# Designing a minibinder for a DPANN RNA-processing protein

A tyrosine on one of the target's helices lies against several binder side chains at once, offering a broad aromatic surface. The target is an RNA-processing protein from the DPANN group, and its partner is a 68-residue minibinder. All structures and binding effects here are computed, not measured, and may be mistaken.

Target sequence: MYEDQLKINKDRIPILIGKNGSVKKQIEIKTQTKITIDSKEGDIFIRGNESYEVYIAKIIVLAISRGFNPDIALMLKNENTILEILDIKDYAGRSKTKIIRAKSRVIGTKGKSKKLIEQLTDTDVCVYGKTISIIGKVENAIMARRAVEMLLGGSKHGNVYSWLEKQQHHLREQKHLNNY

Starting design: MISISEILKELKEELKEELKDANPEDAEEIMHKVLNRILKKHDVSDFEKEVLRVKAQKYAPAFAIKKR

In silico complex, binder last:
């Protein structure tokens, strides 16, 4: 029996449980694990017979804690789907004003920047609290992470999108050659 | 010619084997050792190296979880 645990923000626990426990149950069924939730402390305990499945359940829970819809977080069960988490403080420091500005650069007017990154990379991007998190196939998530890092580093949005389009063309060519 | 998917399968299998009896505190060192060995063995692009690195970071914690 393998066991692991993590602590999450208490405000995300209702989302993790879901209506009538449906989300928690869905995670348990998909990963063949058992999840115990201490709502008072925000402690999540995960146990199962396979270490790999315990870890997958852990990263699904982690994704929900970082603001992802459970349906999107459950994609992490797929072998080639990964979760990337960027700490905004690494780019903006601890200044509340600078963190808000950094979040605004990634989201863009009416969410257009985040949406365009998602469309160009075929990923899901979530801005929550002080993190920016990305779920997608490994190649796509790497590109989305780099794009977000460029925005957080001050690159102009147009340059980031042009770079992404070039990288997606290059990736598509390599995929044909490698039969990946 | 070996595909990236075959290299990833090799990476997964070697990480699983070397981590199954390892102390969790050694997991990161073992991951880097296995990854470096695979990168020396195969001719892969810089982008493919990053794919392998990211996948190793997913597999290694998974295979290093303690048994209770």
């Amino acid at each position: 029996m393998y066991e692991d645990q993590l602590k999450i923000n208490k405000d995300r626990i209702p989302i993790l449980i879901g209506k009538n426990g449906s989300v928690k149950k869905q995670i348990e069924i998909k990963t063949q694990t058992k999840i115990t939730i201490d709502s008072k402390e925000g402690d999540i305990f995960i146990r199962g017979n396979e270490s790999y499945e315990v870890y997958i359940a852990k990263i699904i829970v982690l994704a929900i804690s970082r603001g992802f819809n459970p349906d999107i977080a459950l994609m992490l069960k797929n072998e080639n789907t990964i979760l990337e988490i960027l700490d905004i403080k690494d780019y903006a420091g601890r200044s509340k004003t600078k963190i808000i500005r950094a979040k605004s650069r990634v989201i863009g007017t009416k969410g257009k920047s985040k949406k365009l990154i998602e469309q160009l990379t075929d990923t899901d991007v979530c801005v929550y609290g002080k993190t920016i998190s990305i779920i997608g196939k490994v190649e796509n998530a790497i590109m989305a992470r780099r794009a977000v890092e460029m925005l957080l580093g001050g690159s102009k949005h147009g340059n980031v999108y042009s770079w992404l389009e070039k990288q997606q063309h290059h990736l598509r060519e390599q995929k044909h050659l490698n039969n990946y | 010619m070996i595909s990236i998917s075959e290299i990833l399968k090799e990476l997964k299998e070697e990480l699983k084997e070397e981590l199954k009896d390892a102390n969790p505190e050694d997991a990161e060192e073992i991951m880097h050792k296995v990854l470096n060995r695979i990168l020396k063995k195969h001719d892969v692009s810089d982008f493919e190296k990053e794919v392998l690195r990211v996948k190793a970071q997913k597999y290694a914690p998974a295979f290093a979880i303690k048994k209770r």

That tyrosine is target Tyr52. The binder's third helix runs from a largely nonpolar patch around target Val138 and Ile142 to Tyr52 and its neighbour Tyr55. The binder's tail then follows the target's first few residues. All changes are made in the binder, each time to the best design so far.

## 1. Lys55Met

Binder Lys55, in the third helix, touches target Val138 and hydrogen-bonds to target Asn80 and the Glu79 backbone. What happens with methionine here?

Result: Predicted binding is improved, and this becomes the best design so far. Met55 gives up the hydrogen bonds and rests against target Ile82 and Val138. A flexible, uncharged chain probably suits these nonpolar neighbours better than a charged one.

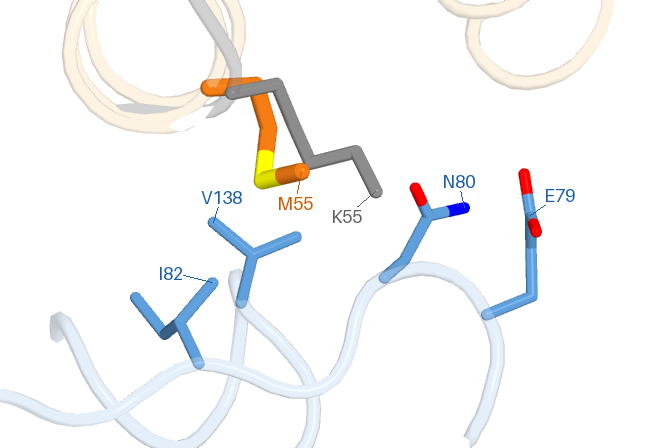
Lys55Met, with the old side chain in gray, the new one in orange, and target Glu79, Asn80, Ile82 and Val138 in blue. In every panel, a dashed line is a polar contact in that particular model; a bond that most other predictions lack is treated as absent in the text.

## 2. Phe47Tyr and Ala62Leu

In the same helix, binder Phe47 nestles among target Glu139, Ile142, Met143 and Leu171. Binder Ala62 meets target Tyr52 and Tyr55, its backbone hydrogen-bonding to target Ser51. What does enlarging both do?

Result: The pair is predicted to destabilize the complex greatly and is dropped. The binder cannot be placed reliably, so its new contacts are unknown. A buried hydroxyl or a crowded leucine could be responsible.

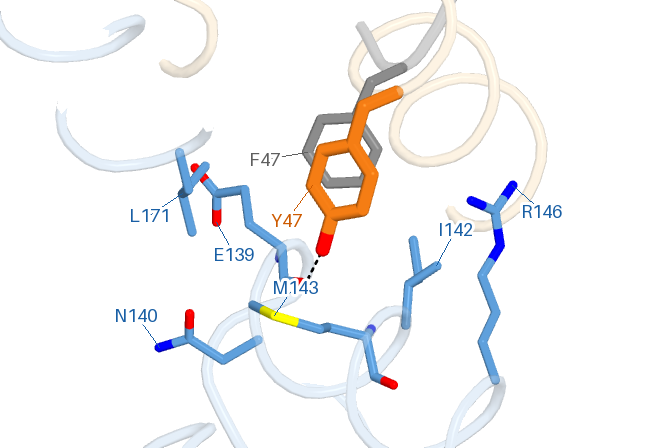
Phe47Tyr with target residues including Glu139, Ile142, Met143 and Leu171.

## 3. Leu8Tyr

Binder Leu8, in the first helix, only grazes target Asn80. How does a tyrosine fare?

Result: Predicted binding is essentially unchanged, so Leu8 stays. Tyr8 touches and hydrogen-bonds to target Glu139, but binder Phe47 loses target Ile142 and binder Met55 loses target Ile82. The gains and losses may cancel.

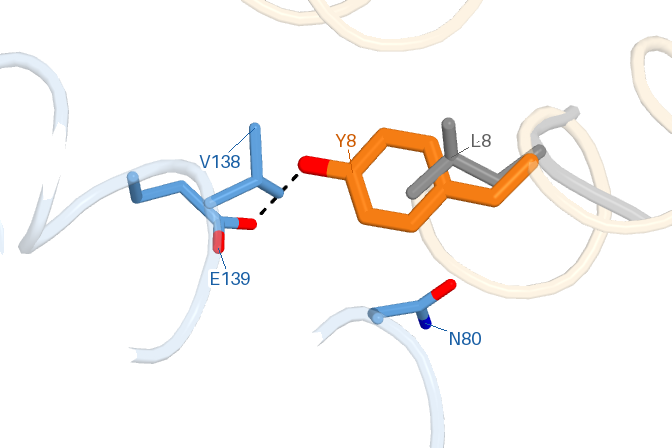
Leu8Tyr with target Asn80, Val138 and Glu139.

## 4. Lys58Leu and Ala62Glu

Binder Lys58, in the third helix, touches target Ile82 and hydrogen-bonds to the target's Leu83 backbone, while binder Ala62 faces the two target tyrosines. What if the first loses a charge and the second gains one?

Result: This is expected to be a much weaker binder and is set aside. No dependable arrangement of the complex emerges. Leucine's side chain cannot hydrogen-bond, and glutamate may fit poorly against aromatic rings, but the effects cannot be separated.

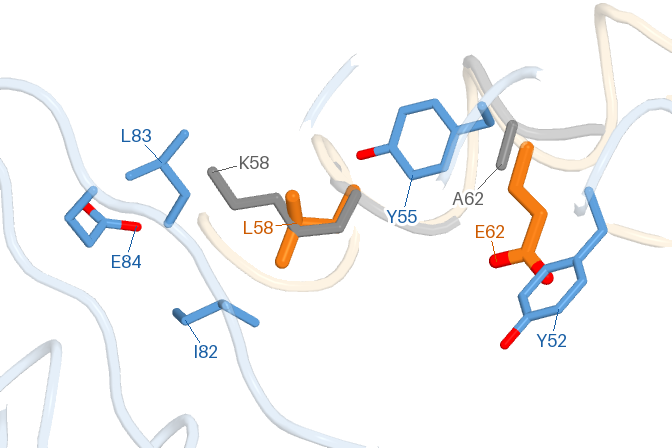
Lys58Leu and Ala62Glu with target Tyr52, Tyr55, Ile82, Leu83 and Glu84.

## 5. Val54Ile and Lys66His

Binder Val54, in the third helix, contacts target Val138 and Ile142. In the binder's tail, Lys66 just brushes target Tyr2 and Glu3. What do isoleucine and histidine bring?

Result: Predicted binding is reduced, and neither change is kept. Ile54 retains target Ile142 but loses Val138, while His66 remains peripheral. Isoleucine's branched shape may fit less well, though histidine could share the blame.

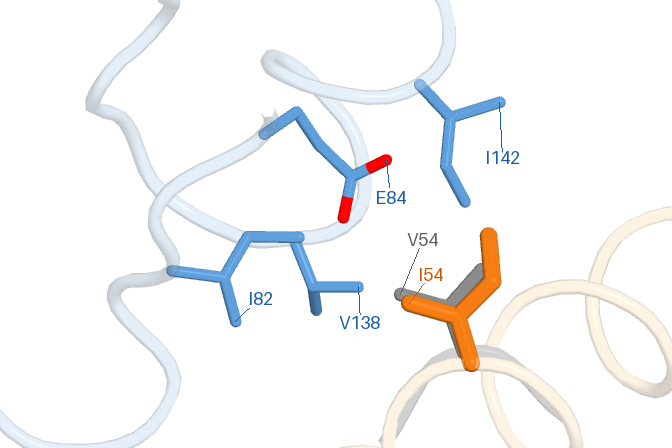
Val54Ile with target Ile82, Glu84, Val138 and Ile142.

## 6. Glu48Leu and Ala62Val

Binder Glu48, in the third helix, makes no lasting contact with the target, whereas Ala62 sits against target Tyr52 and Tyr55. What follows when both become more hydrophobic?

Result: The changes are predicted to destabilize the complex and are discarded. Val62 keeps alanine's contacts and also presses on target Ser51, but binder Pro61 loses target Tyr55 and binder Ile65 loses Ser51. Valine may be nudging its neighbours away.

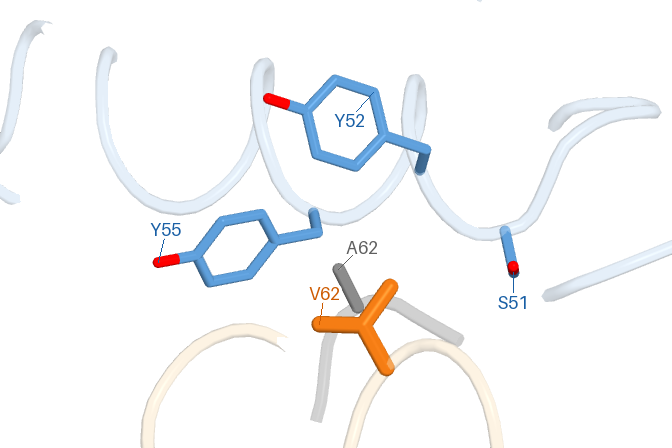
Ala62Val with target Ser51, Tyr52 and Tyr55.

## 7. Ala22Val and Tyr59Phe

Binder Ala22 lies in a loop outside the interface. Binder Tyr59, in the third helix, leans on target Tyr52 and hydrogen-bonds to target Asn80. What comes of enlarging the alanine and removing the tyrosine's hydroxyl?

Result: Predicted binding stays about level, and the pair is not adopted. Phe59 still meets target Tyr52, suggesting that the ring matters more than its hydroxyl.

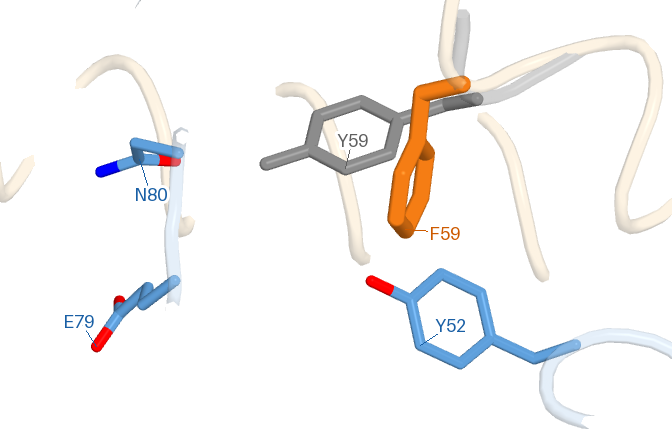
Tyr59Phe with target Tyr52, Glu79 and Asn80.

## 8. Ala62Met and Phe63Ser

Binder Ala62 and Phe63 both touch target Tyr52 from the end of the third helix. What if one grows while the other shrinks?

Result: The design is expected to bind about as well as before and is not carried forward. Met62 contacts both target tyrosines but loses the backbone bond to target Ser51, and Ser63 leaves the interface. Binder Lys16 now reaches target Tyr52, which may partly compensate.

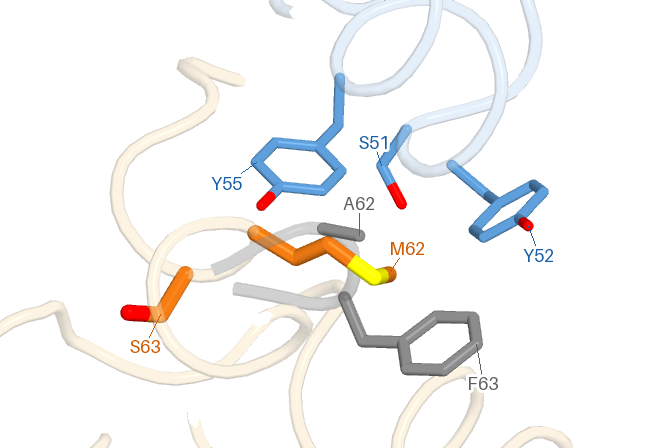
Ala62Met and Phe63Ser with target Ser51, Tyr52 and Tyr55.

## 9. Ala62Ser and Lys66Tyr

Binder Ala62 lies against the target tyrosines, and Lys66 skims target Tyr2 and Glu3. How do a small polar residue and an aromatic one compare?

Result: Predicted binding is sharply reduced, so both are dropped. Ser62 adds a backbone hydrogen bond with target Tyr52, yet binder Lys12 and Tyr59 lose their hold on that residue. Tyr66 only grazes target Tyr2. Disturbed packing around Tyr52 is a plausible cause, though neither change is tested alone.

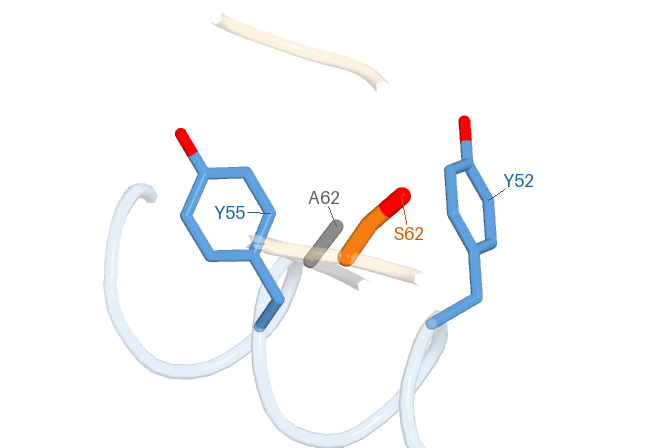
Ala62Ser with target Tyr52 and Tyr55.

## 10. Leu39Phe and Arg68Val

Binder Leu39, in the second helix, has no regular target partner. The binder's last residue, Arg68, forms a salt bridge with target Glu3 and a backbone hydrogen bond with target Met1. What do phenylalanine and valine do here?

Result: This is expected to be a stronger binder and becomes the best design so far, with Met55 retained. Val68 keeps the backbone bond and touches target Glu3 without the salt bridge. Phe39 stays off the interface, and binder Tyr59 gains a hydrogen bond to target Glu79. The contacts do not clearly explain the gain.

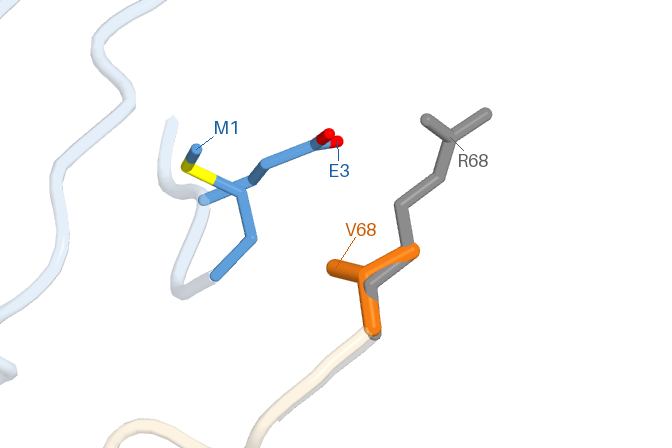
Arg68Val with target Met1 and Glu3.

## 11. Glu50Gln and Lys66Leu

Binder Glu50, in the third helix, touches target Ile142 and forms a salt bridge with target Arg145. Binder Lys66 remains loosely beside target Tyr2 and Glu3. What if both become neutral?

Result: Predicted binding is reduced, and the charges stay. Gln50 keeps target Ile142 but loses the salt bridge, while Leu66 makes little contact. The bridge from binder Lys12 to target Glu79 also disappears, so lost charge pairing is a likely cost.

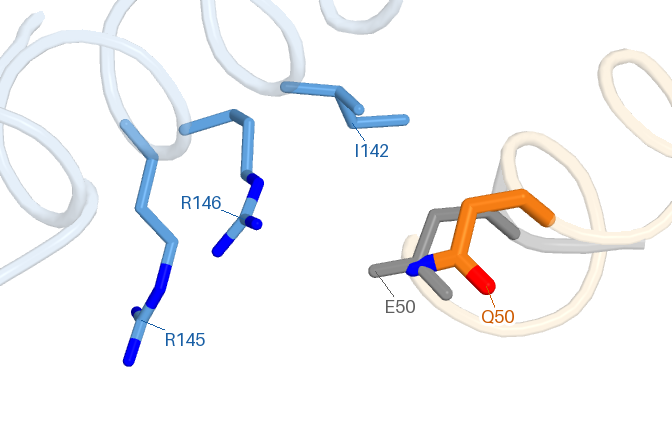
Glu50Gln with target Ile142, Arg145 and Arg146.

## 12. Lys12Arg and Glu50Met

Binder Lys12, in the first helix, touches target Tyr52 and pairs with target Glu79, while binder Glu50 pairs with target Arg145. How do arginine and methionine serve in their places?

Result: A weaker binder is expected, and neither change is kept. Arg12 scarcely reaches target Tyr52, and Met50 retains only target Ile142. The missing salt bridges may again account for the decline.

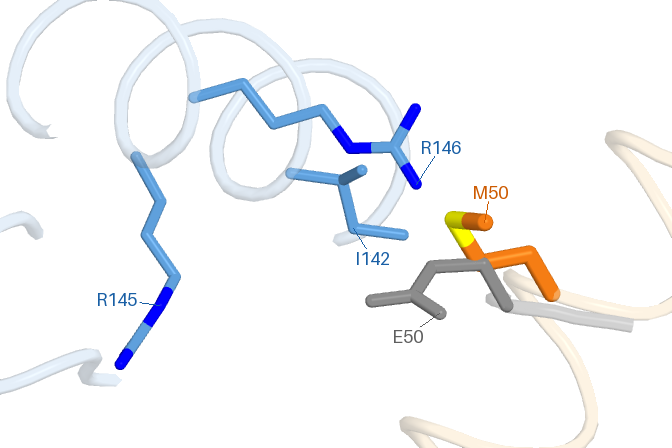
Glu50Met with target Ile142, Arg145 and Arg146.

## 13. Phe47His and Lys66Tyr

Binder Phe47 rests on target Glu139, Ile142 and Met143, and Lys66 lightly touches target Tyr2 and Glu3. What happens with a polar ring at each position?

Result: The pair is predicted to destabilize the complex severely and is discarded. His47 makes only glancing contact with target Glu139 and Leu171, and Tyr66 stays marginal. Histidine probably covers the nonpolar patch poorly, although Lys66Tyr also appears in design 9 and may contribute.

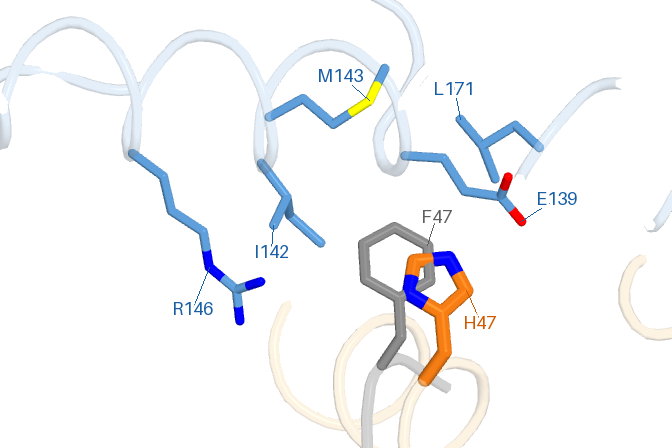
Phe47His with target Glu139, Ile142, Met143, Arg146 and Leu171.

## 14. Ala62Met

Binder Ala62 still contacts target Ser51, Tyr52 and Tyr55. What does methionine do by itself, with binder Phe63 in place?

Result: Predicted binding is greatly reduced, so alanine stays. Met62 keeps alanine's contacts, but binder Tyr59 and Phe63 both lose target Tyr52. The longer chain seems to crowd these rings. Shrinking Phe63 may have made room in design 8, although that design also lacks Phe39 and Val68.

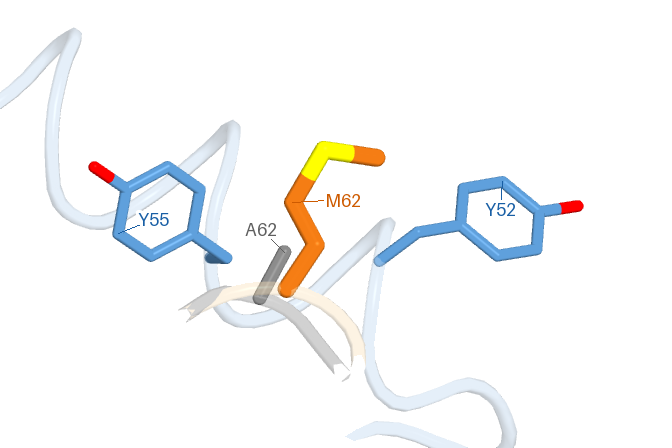
Ala62Met with target Tyr52 and Tyr55.

## 15. Glu50Asp and Tyr59His

Binder Glu50 reaches target Ile142 and Arg145, while binder Tyr59 touches target Tyr52 and hydrogen-bonds to target Glu79. What comes of a shorter acid and a smaller ring?

Result: The design is expected to be a far weaker binder and is set aside. Asp50 pairs with target Arg146 but loses Ile142, and His59 keeps target Tyr52 without the hydrogen bond. Charge alone may be insufficient at position 50, or histidine may be too polar at 59.

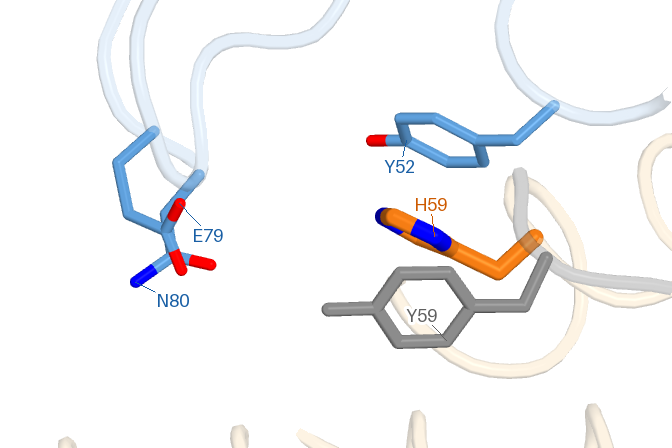
Tyr59His with target Tyr52, Glu79 and Asn80.

## 16. Val54Lys and Pro61Lys

Binder Val54 now touches target Ile82, Val138 and Ile142, and Pro61, further along the helix, meets target Tyr55. What if both become lysine?

Result: The changes are predicted to stabilize the complex, and both are kept. Lys54 lies along target Ile142 and forms a salt bridge with target Glu84, despite the nearby positive charge of target Arg145. Lys61 retains target Tyr55, while binder Lys12 and Tyr59 lose their links to target Glu79. The new bridge may help, as may removing a proline from a helix, but neither effect is isolated.

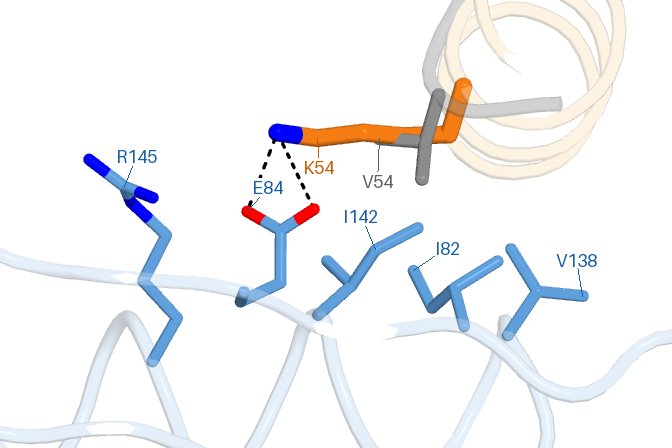
Val54Lys with target Ile82, Glu84, Val138, Ile142 and Arg145.

## What the target wants from a binder

Design 16 is the best overall, with predicted binding greatly improved over the start. It carries Leu39Phe, Val54Lys, Lys55Met, Pro61Lys and Arg68Val.

Final design: MISISEILKELKEELKEELKDANPEDAEEIMHKVLNRIFKKHDVSDFEKEVLRKMAQKYAKAFAIKKV

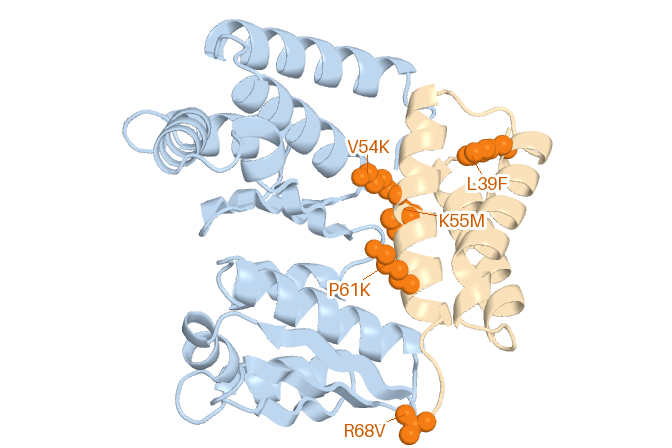
The whole final complex, with the target in pale blue, the binder in pale orange and the side chains that differ from the start as orange spheres.

The predictions favor an interface carried by the binder's third helix. Around target Val138 and Ile142, they favor nonpolar side chains: phenylalanine at binder position 47 and methionine at 55, the only gain traced to a single change. Alongside these, they favor long charged residues, with binder Glu50 and Lys54 both touching target Ile142 while reaching an opposite charge.

At target Tyr52 and Tyr55, the predictions favor a small alanine at binder position 62, flanked by tyrosine or phenylalanine at 59, lysine at 61 and phenylalanine at 63. The binder's tail contributes packing through Ile65 and a backbone bond at position 68, where a positive charge appears dispensable.

The clearest thing to avoid is bulk at binder position 62 while Phe63 remains. More tentatively, since the evidence comes from paired changes, the predictions disfavor polar rings at 47, shortening or neutralizing Glu50, and replacing Lys66.